# Tuning a nanobody against a DUF4440 protein

The surface this nanobody covers spans a helix, several strands and their neighboring loops on a DUF4440 domain-containing protein from Geodermatophilaceae. Every structure and change in binding described here is computed, not measured.

Target sequence: MSRSHVDALNATLTQALEKNDSGLLASIYSPDARLLPPGSDPATGQGIQAYWQSVMDMGVTGGRLETVSLEERDDLAVEEGRYEMQVGSEVVDEGKYVVVHRRQPDGDWKLAIDIWNSNQSPQTPPTG

Starting nanobody: EVQLVESGGGLVQAGGSLRLSCVASGITGSFINAAWYRQPPGNERDWVATIHLLATDYADSVKGRFTVSRDNAKNTLYLQMNSLEPEDTATYYCWDKFADIWGQGTLVTVSS

Folding the sequences together gives this model.
Amino acid sequence: MSRSHVDALNATLTQALEKNDSGLLASIYSPDARLLPPGSDPATGQGIQAYWQSVMDMGVTGGRLETVSLEERDDLAVEEGRYEMQVGSEVVDEGKYVVVHRRQPDGDWKLAIDIWNSNQSPQTPPTG
Amino acid sequence: EVQLVESGGGLVQAGGSLRLSCVASGITGSFINAAWYRQPPGNERDWVATIHLLATDYADSVKGRFTVSRDNAKNTLYLQMNSLEPEDTATYYCWDKFADIWGQGTLVTVSS
């Protein structure tokens, strides 16, 4: 199974965050893709770029993605991974994701379903 | 040095409104993952509201009355409190998850 398509898409995602380029980030999603962020309604179409622009406007400048497992069959691949979001050099969020990748008619791979959630629980105050 | 400073507390009659502010200094305050807590007199600190990315969540006792929001340009986290009740009387604290720091608190007193 070739993993290079997934690695390339994940690298583009992190590049787009670093460049503050929501158009580039949105380009890795298929036209009918669904983005399923934590605590928010699904985003589709132009809403995907709008969601990521809002994340960038909060000051997110980077991310790290680590593929935990990948299963590919014909025109589908299911990726489980872990993520970090960064503002400058600080990790400001971390969690896990499942992404369904789909091969497009032109042979390129795109994200079709992207679901993720944070490992954090903000309801428990830290002891100081 | 990073600090969080709450303000906007005070004395208000039941049914009134207040807006609390929490200003971060010392770093770029993002409030990507942040929360409001409150400590009623003589009690433990209770969770009030959370903001994480674009998502918000609220304790049942304040749902529909309180709204958390942020203004990244001002490095400020807000808590809009409407329809205040005497049971909302507490010292309110903001908390930023990844800076792992608390403010000094701002007192809200709701009189009947």

Residues are numbered sequentially along each chain, not by an antibody scheme. Every mutation is in the binder, and each trial is compared with the template, the best design so far.

## Trial 1

Is predicted binding lost with His52 to Asn? Yes, it declines sharply. In CDR2, His52 packs against the target's Asp93 and hydrogen-bonds to it. The variant has no reliable pose, but Asn may be too small to fill this space.

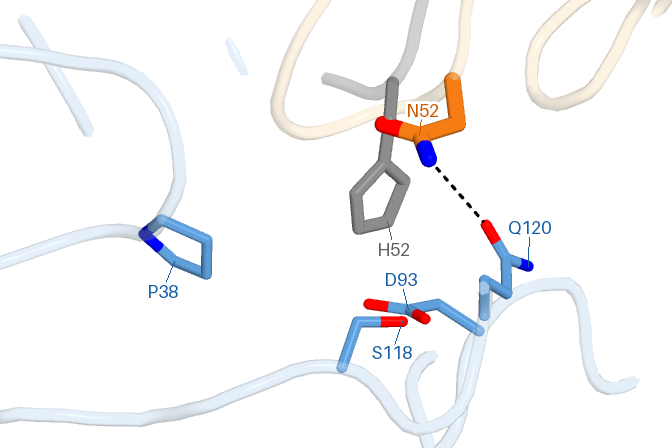
His52 to Asn near Pro38, Asp93 and Ser118, with the old side chain gray, the new one orange and target residues blue. The close-ups each come from a single predicted structure, whose polar contacts are dashed; only those that persist from model to model count as bonds in the text.

## Trial 2

Is Lys97 to Arg expected to let the binder engage the target more strongly? No, about as strongly. Both long, positive side chains lie against the target's Gln120 from CDR3. The template keeps Lys.

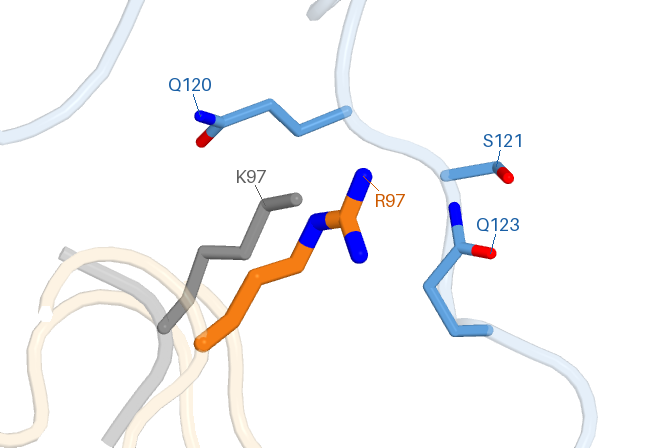
Lys97 to Arg near the target's Gln120 and Ser121.

## Trial 3

Do Thr50 to Asn, His52 to Phe and Lys97 to Arg together improve predicted binding? Yes, and this becomes the template.

In CDR2, Thr50 only rests on the target's Pro122, whereas Asn hydrogen-bonds to its backbone. Phe52 gives up the bond to the target's Asp93 but packs against Pro38, Asp93 and Ser118. Arg97 now also touches the target's Pro122 and bonds to the Ser121 backbone, while framework Trp47 leaves the target's Gln123. This trial cannot apportion the credit.

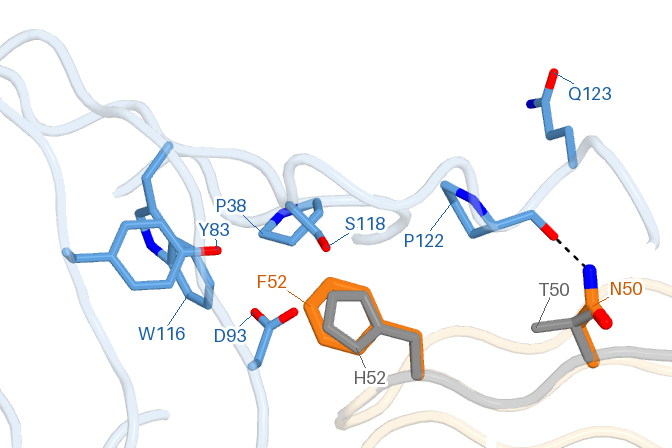
His52 to Phe and Thr50 to Asn near the target's Pro38, Asp93, Ser118 and Pro122.

## Trial 4

Say we engineer Phe98 to Trp. Is the prediction gain, loss or no real change? No real change. In CDR3, Phe98 lies along the target's Val91 to Glu94 and touches Gln120. Trp keeps these contacts and adds a hydrogen bond to the Val91 backbone, to no evident benefit. Phe stays.

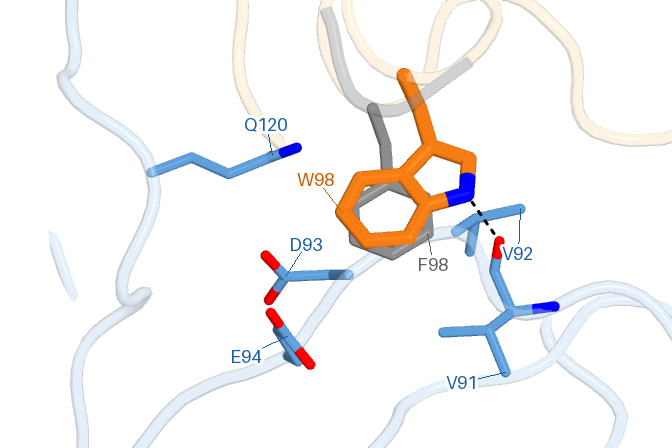
Phe98 to Trp beside the target's Val91 to Glu94.

## Trial 5

Does Phe98 to Tyr improve predicted affinity? No, it holds steady. The ring shifts toward the target's Glu90, keeping Val91 and Val92 but leaving Asp93, Glu94 and Gln120. Binder contacts with the target's Met58 and Ser121 also lapse. The ring's exact placement seems to matter little, and Phe stays.

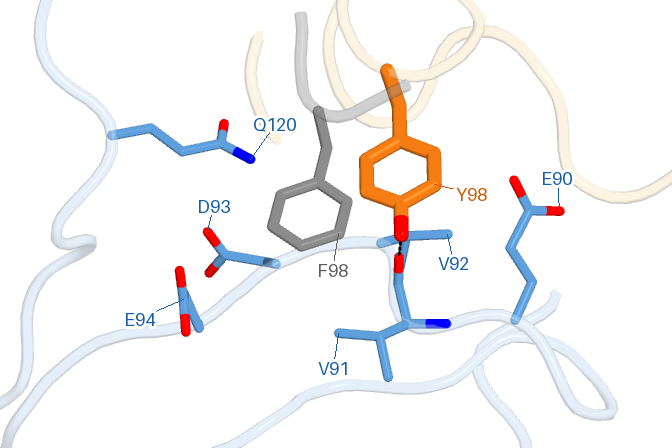
Phe98 to Tyr beside the target's Glu90, Val91 and Val92.

## Trial 6

Suppose someone swaps in Phe52 to Glu, Arg97 to Lys and Phe98 to Ile. Is that a predicted upgrade? No, a steep downgrade, with no dependable pose. Glu52 would replace a packed ring with a negative charge beside the target's Asp93. Repulsion is plausible, though the mutations are not tested separately here.

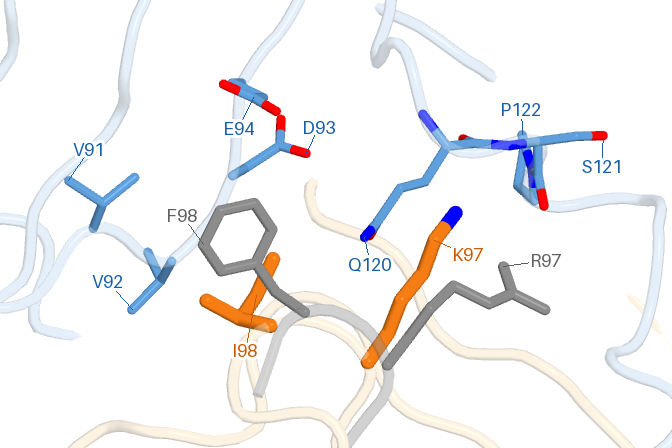
Phe98 to Ile and Arg97 to Lys, laid onto the template's pose near the target's Val92 and Gln120.

## Trial 7

Does Ile32 to Tyr cost predicted binding? No, binding is preserved. In CDR1, Ile32 packs on the target's Met58 and Val92. Tyr also reaches Met85 and hydrogen-bonds to Asp93, but the binder's Leu53, Leu54 and Arg97 give up contacts. These effects may cancel, and Ile stays.

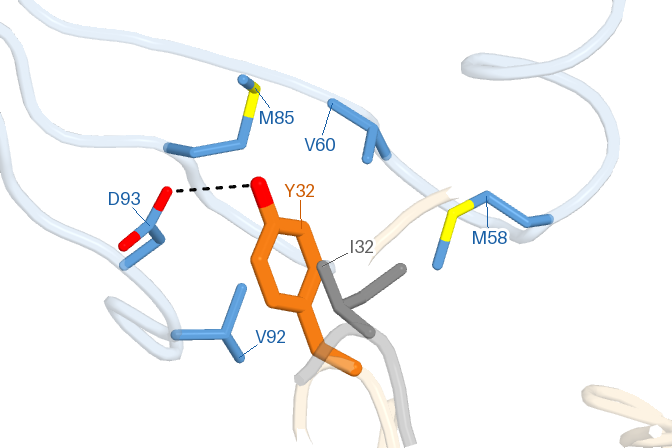
Ile32 to Tyr among the target's Met58, Met85, Val92 and Asp93.

## Trial 8

Should Ile32 to Leu, Asn50 to Thr and Ala55 to Ser strengthen modelled binding? No, they weaken it. Leu32 keeps Ile's partners, and Ser55 in CDR2 still meets the target's Gly39. Thr50 forfeits the bond to the target's Pro122 backbone, and Phe52 slips off the target's Pro38. Either loss could contribute, but no mutation is isolated.

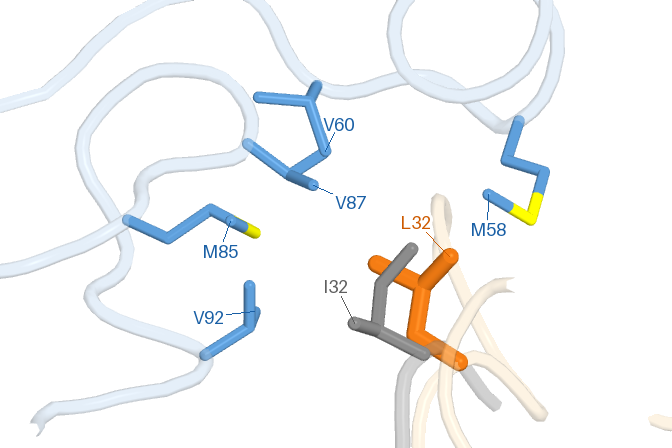
Ile32 to Leu near the target's Met58 and Val92.

## Trial 9

Is the Ile32 to Met variant a predicted improvement? No, a regression. Met packs on the target's Met58 and Val92 just as Ile does, so the contacts leave the decline unexplained.

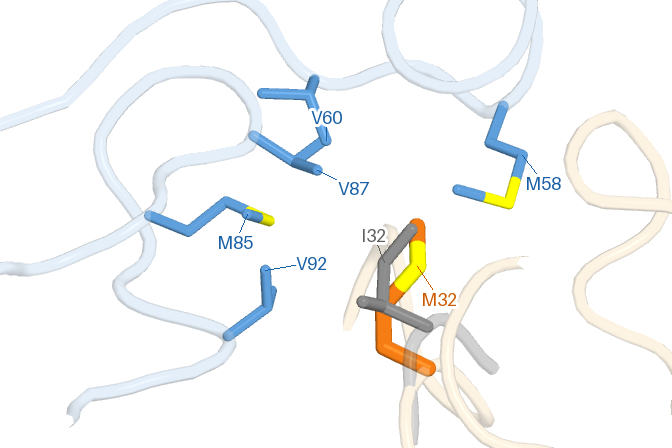
Ile32 to Met near the target's Met58 and Val92.

## Trial 10

With Phe98 to Pro, is the forecast gain, loss or no real change? No real change. Of Phe's partners on the target, Pro keeps only Val92, and Arg97 leaves the target's Pro122. An aromatic ring appears dispensable here, though the template retains it.

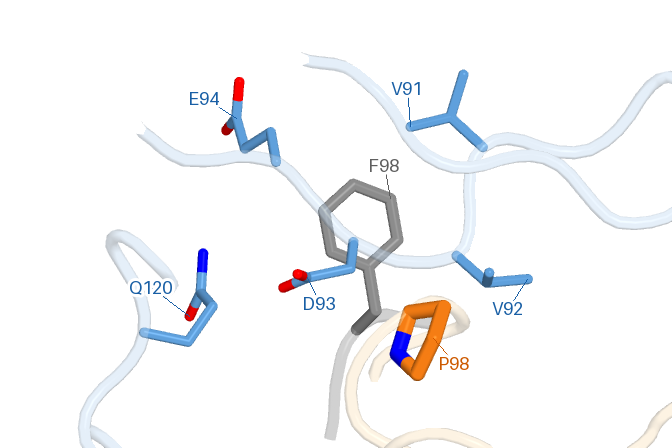
Phe98 to Pro beside the target's Val91 to Glu94.

## Trial 11

Does Asn33 to Arg raise the computed affinity? Yes, and it enters the template. In CDR1, Asn33 only grazes the target's Ser118 and Gln120, while the longer Arg hydrogen-bonds to both. Its positive charge probably also suits the target's nearby Asp93. The gain comes even though Arg97 and Phe98 shed some contacts.

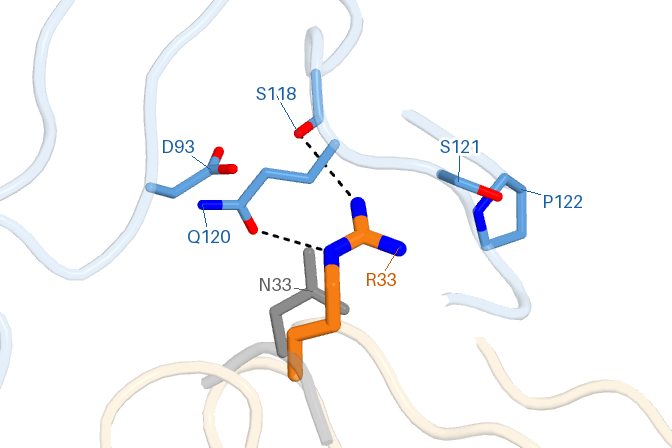
Asn33 to Arg near the target's Asp93, Ser118 and Gln120.

## Trial 12

Would Thr28 to Arg be an upgrade for modelled binding? Yes, an upgrade, and it is carried forward. At the CDR1 edge of the interface, Thr28 brushes the target's Val87, and Arg brushes Val87 and Gly88. Such faint contacts do not explain the gain.

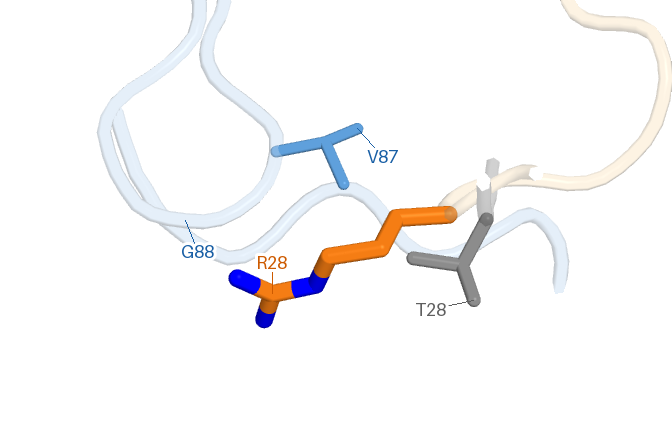
Thr28 to Arg near the target's Val87 and Gly88.

## Trial 13

Is predicted binding lost with Arg28 to Thr, Leu53 to Phe and Arg97 to Lys? Yes, it falls steeply. Thr28 and Lys97 make no lasting target contact. In CDR2, Leu53 sits on the target's Met85 and Trp116, but Phe leaves Trp116 and spreads toward Met58, Val60 and Asp93. Arg33 and Phe52 both lose the target's Ser118. The larger ring may displace its neighbors, although the other mutations could share the blame.

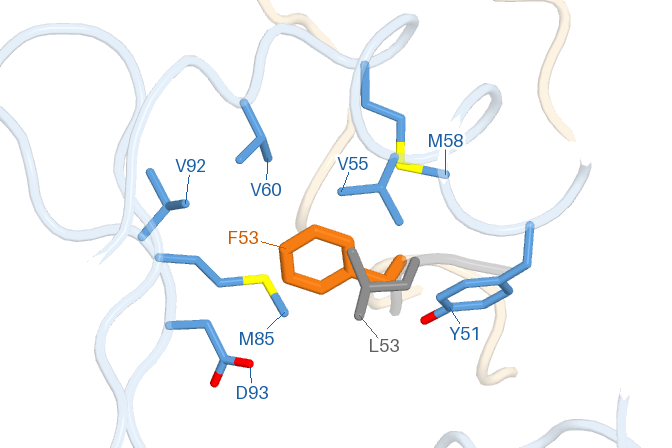
Leu53 to Phe among the target's Met58, Val60, Met85 and Asp93.

## Trial 14

Is Arg28 to Gln predicted to make the binder hold more strongly? No, about as strongly. Gln skims only the target's Val87, so neither positive charge nor contact with Gly88 seems necessary. Arg stays.

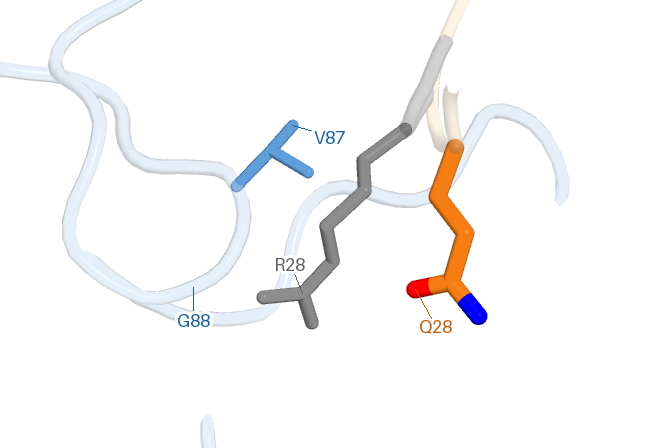
Arg28 to Gln near the target's Val87 and Gly88.

## Trial 15

Does Leu53 to Trp improve computed binding? No, it is a major regression. Trp reaches the target's Val55, Met58 and Val60 and hydrogen-bonds to Asp93, but abandons Trp116. On the target, Arg33 loses its bond to Ser118, Phe52 loses Pro38 and Leu54 loses Ser54. As with Phe, extra bulk appears to unseat the surrounding interface.

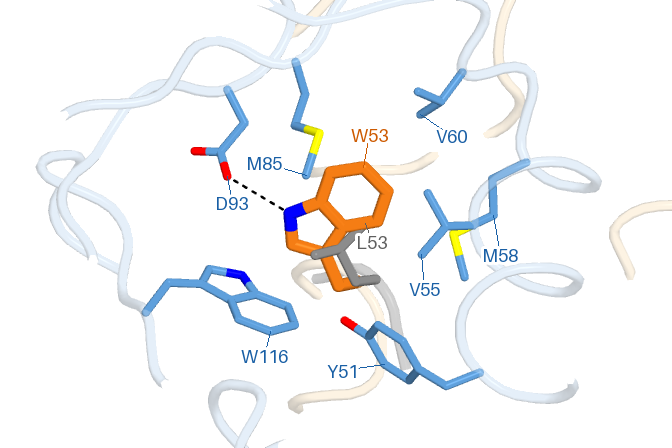
Leu53 to Trp among the target's Val55, Met58, Met85, Asp93 and Trp116.

## Trial 16

Say we introduce Phe52 to His. Predicted gain, loss or no real change? A large loss. His regains its hydrogen bond to the target's Asp93, but Phe's packing on Pro38, Asp93 and Ser118 disappears, as do Arg33's bonds to the target's Ser118 and Gln120. This isolates Phe52's value in the current template and suggests that its ring also helps position Arg33.

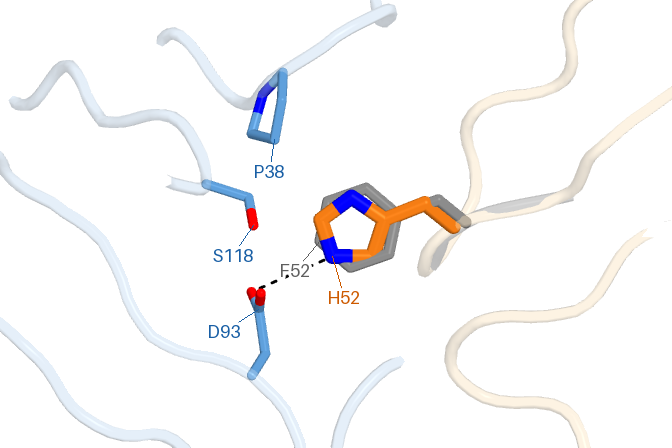
Phe52 to His near the target's Pro38, Asp93 and Ser118.

## Trial 17

Does Gly29 to Glu improve expected affinity? No, affinity is steady. Both residues only skim the target's Met58 and Val87 from CDR1, though the binder's Ser30 now packs on Met58. This rim position seems to have room for a charge. Gly stays.

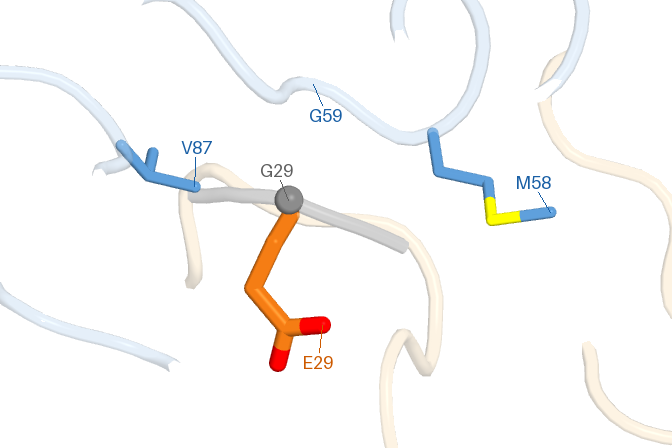
Gly29 to Glu near the target's Met58, Gly59 and Val87.

## Trial 18

Would Ser30 to Met, Leu53 to Ile and Asp100 to Asn be a predicted upgrade? No, a downgrade. The backbone hydrogen bond between Ser30 and the target's Met58 vanishes. Ile53 keeps the target's Met85 and Trp116 and adds Tyr51 and Met58, while Leu54 loses Met58. Position 100 in CDR3 has no steady target contact either way. The lost bond may matter, but the cause is not isolated.

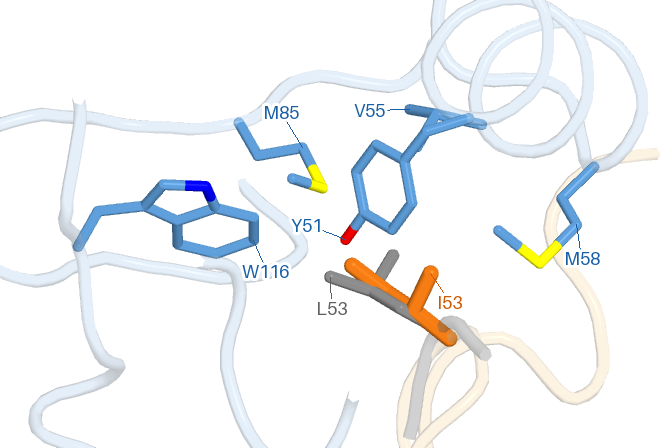
Leu53 to Ile among the target's Tyr51, Met58, Met85 and Trp116.

## Trial 19

Is modelled binding lost with Phe52 to Trp, Leu53 to Ile and Phe98 to Trp? Yes, it drops sharply, and no trustworthy pose emerges. Trp98 is tolerated alone in trial 4, so suspicion falls on crowding or altered shape at positions 52 and 53, without settling which.

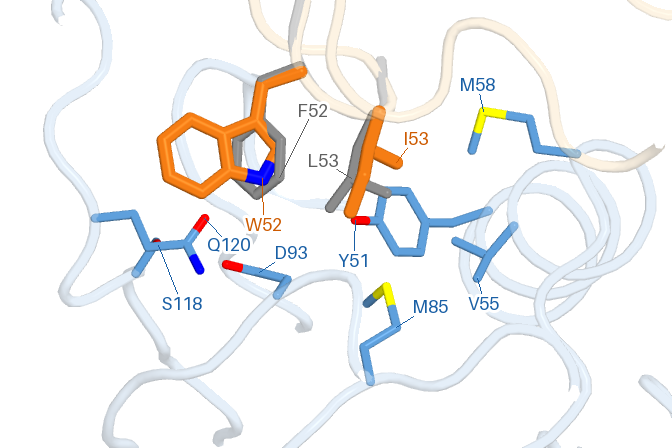
Leu53 to Ile and Phe52 to Trp near the target's Met85, Asp93 and Ser118.

## What the target asks of a binder

The best design comes from trial 12 and carries Arg28, Arg33, Asn50, Phe52 and Arg97. It is predicted to bind far better than the starting nanobody, with moderate confidence in the modelled interface.

Final sequence: EVQLVESGGGLVQAGGSLRLSCVASGIRGSFIRAAWYRQPPGNERDWVANIFLLATDYADSVKGRFTVSRDNAKNTLYLQMNSLEPEDTATYYCWDRFADIWGQGTLVTVSS

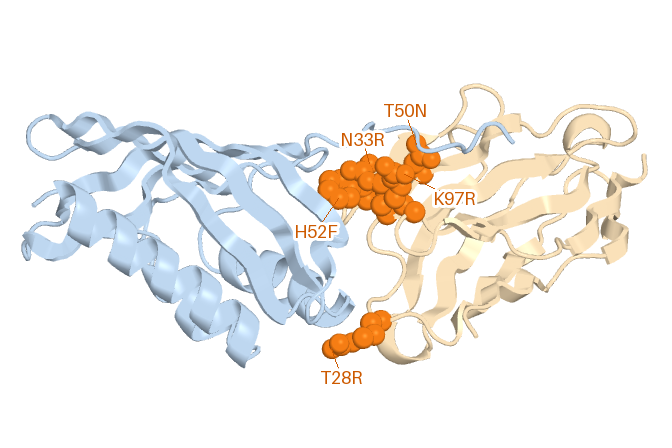
The final complex, with the target pale blue, the binder pale orange and side chains that differ from the start as orange spheres.

The predictions favor a closely fitted, hydrophobic CDR2. Phe52 covers the target's Pro38, Asp93 and Ser118, Leu53 sits on its Met85 and Trp116, and Leu54 lies against its helix at Tyr51, Ser54 and Met58.

Beside this core, they favor a long, positive hydrogen-bond donor at 33. In the final model, Arg33 forms a salt bridge with the target's Asp93 and bonds to Ser118, Gln120 and the Ser121 backbone. Asn50 and Ser30 bond to the target's backbone at Pro122 and Met58, though neither is tested alone. Arg or Gln suits position 28, and Ile or Tyr suits 32, while 29, 97 and 98 tolerate the single substitutions tried.

The predictions disfavor smaller polar residues at 52, bulky aromatics at 53 and Met at 32. Glu and Trp at 52 are also suspect, though seen only in combinations. Added contacts appear to be a poor trade when they disturb Phe52 and Arg33.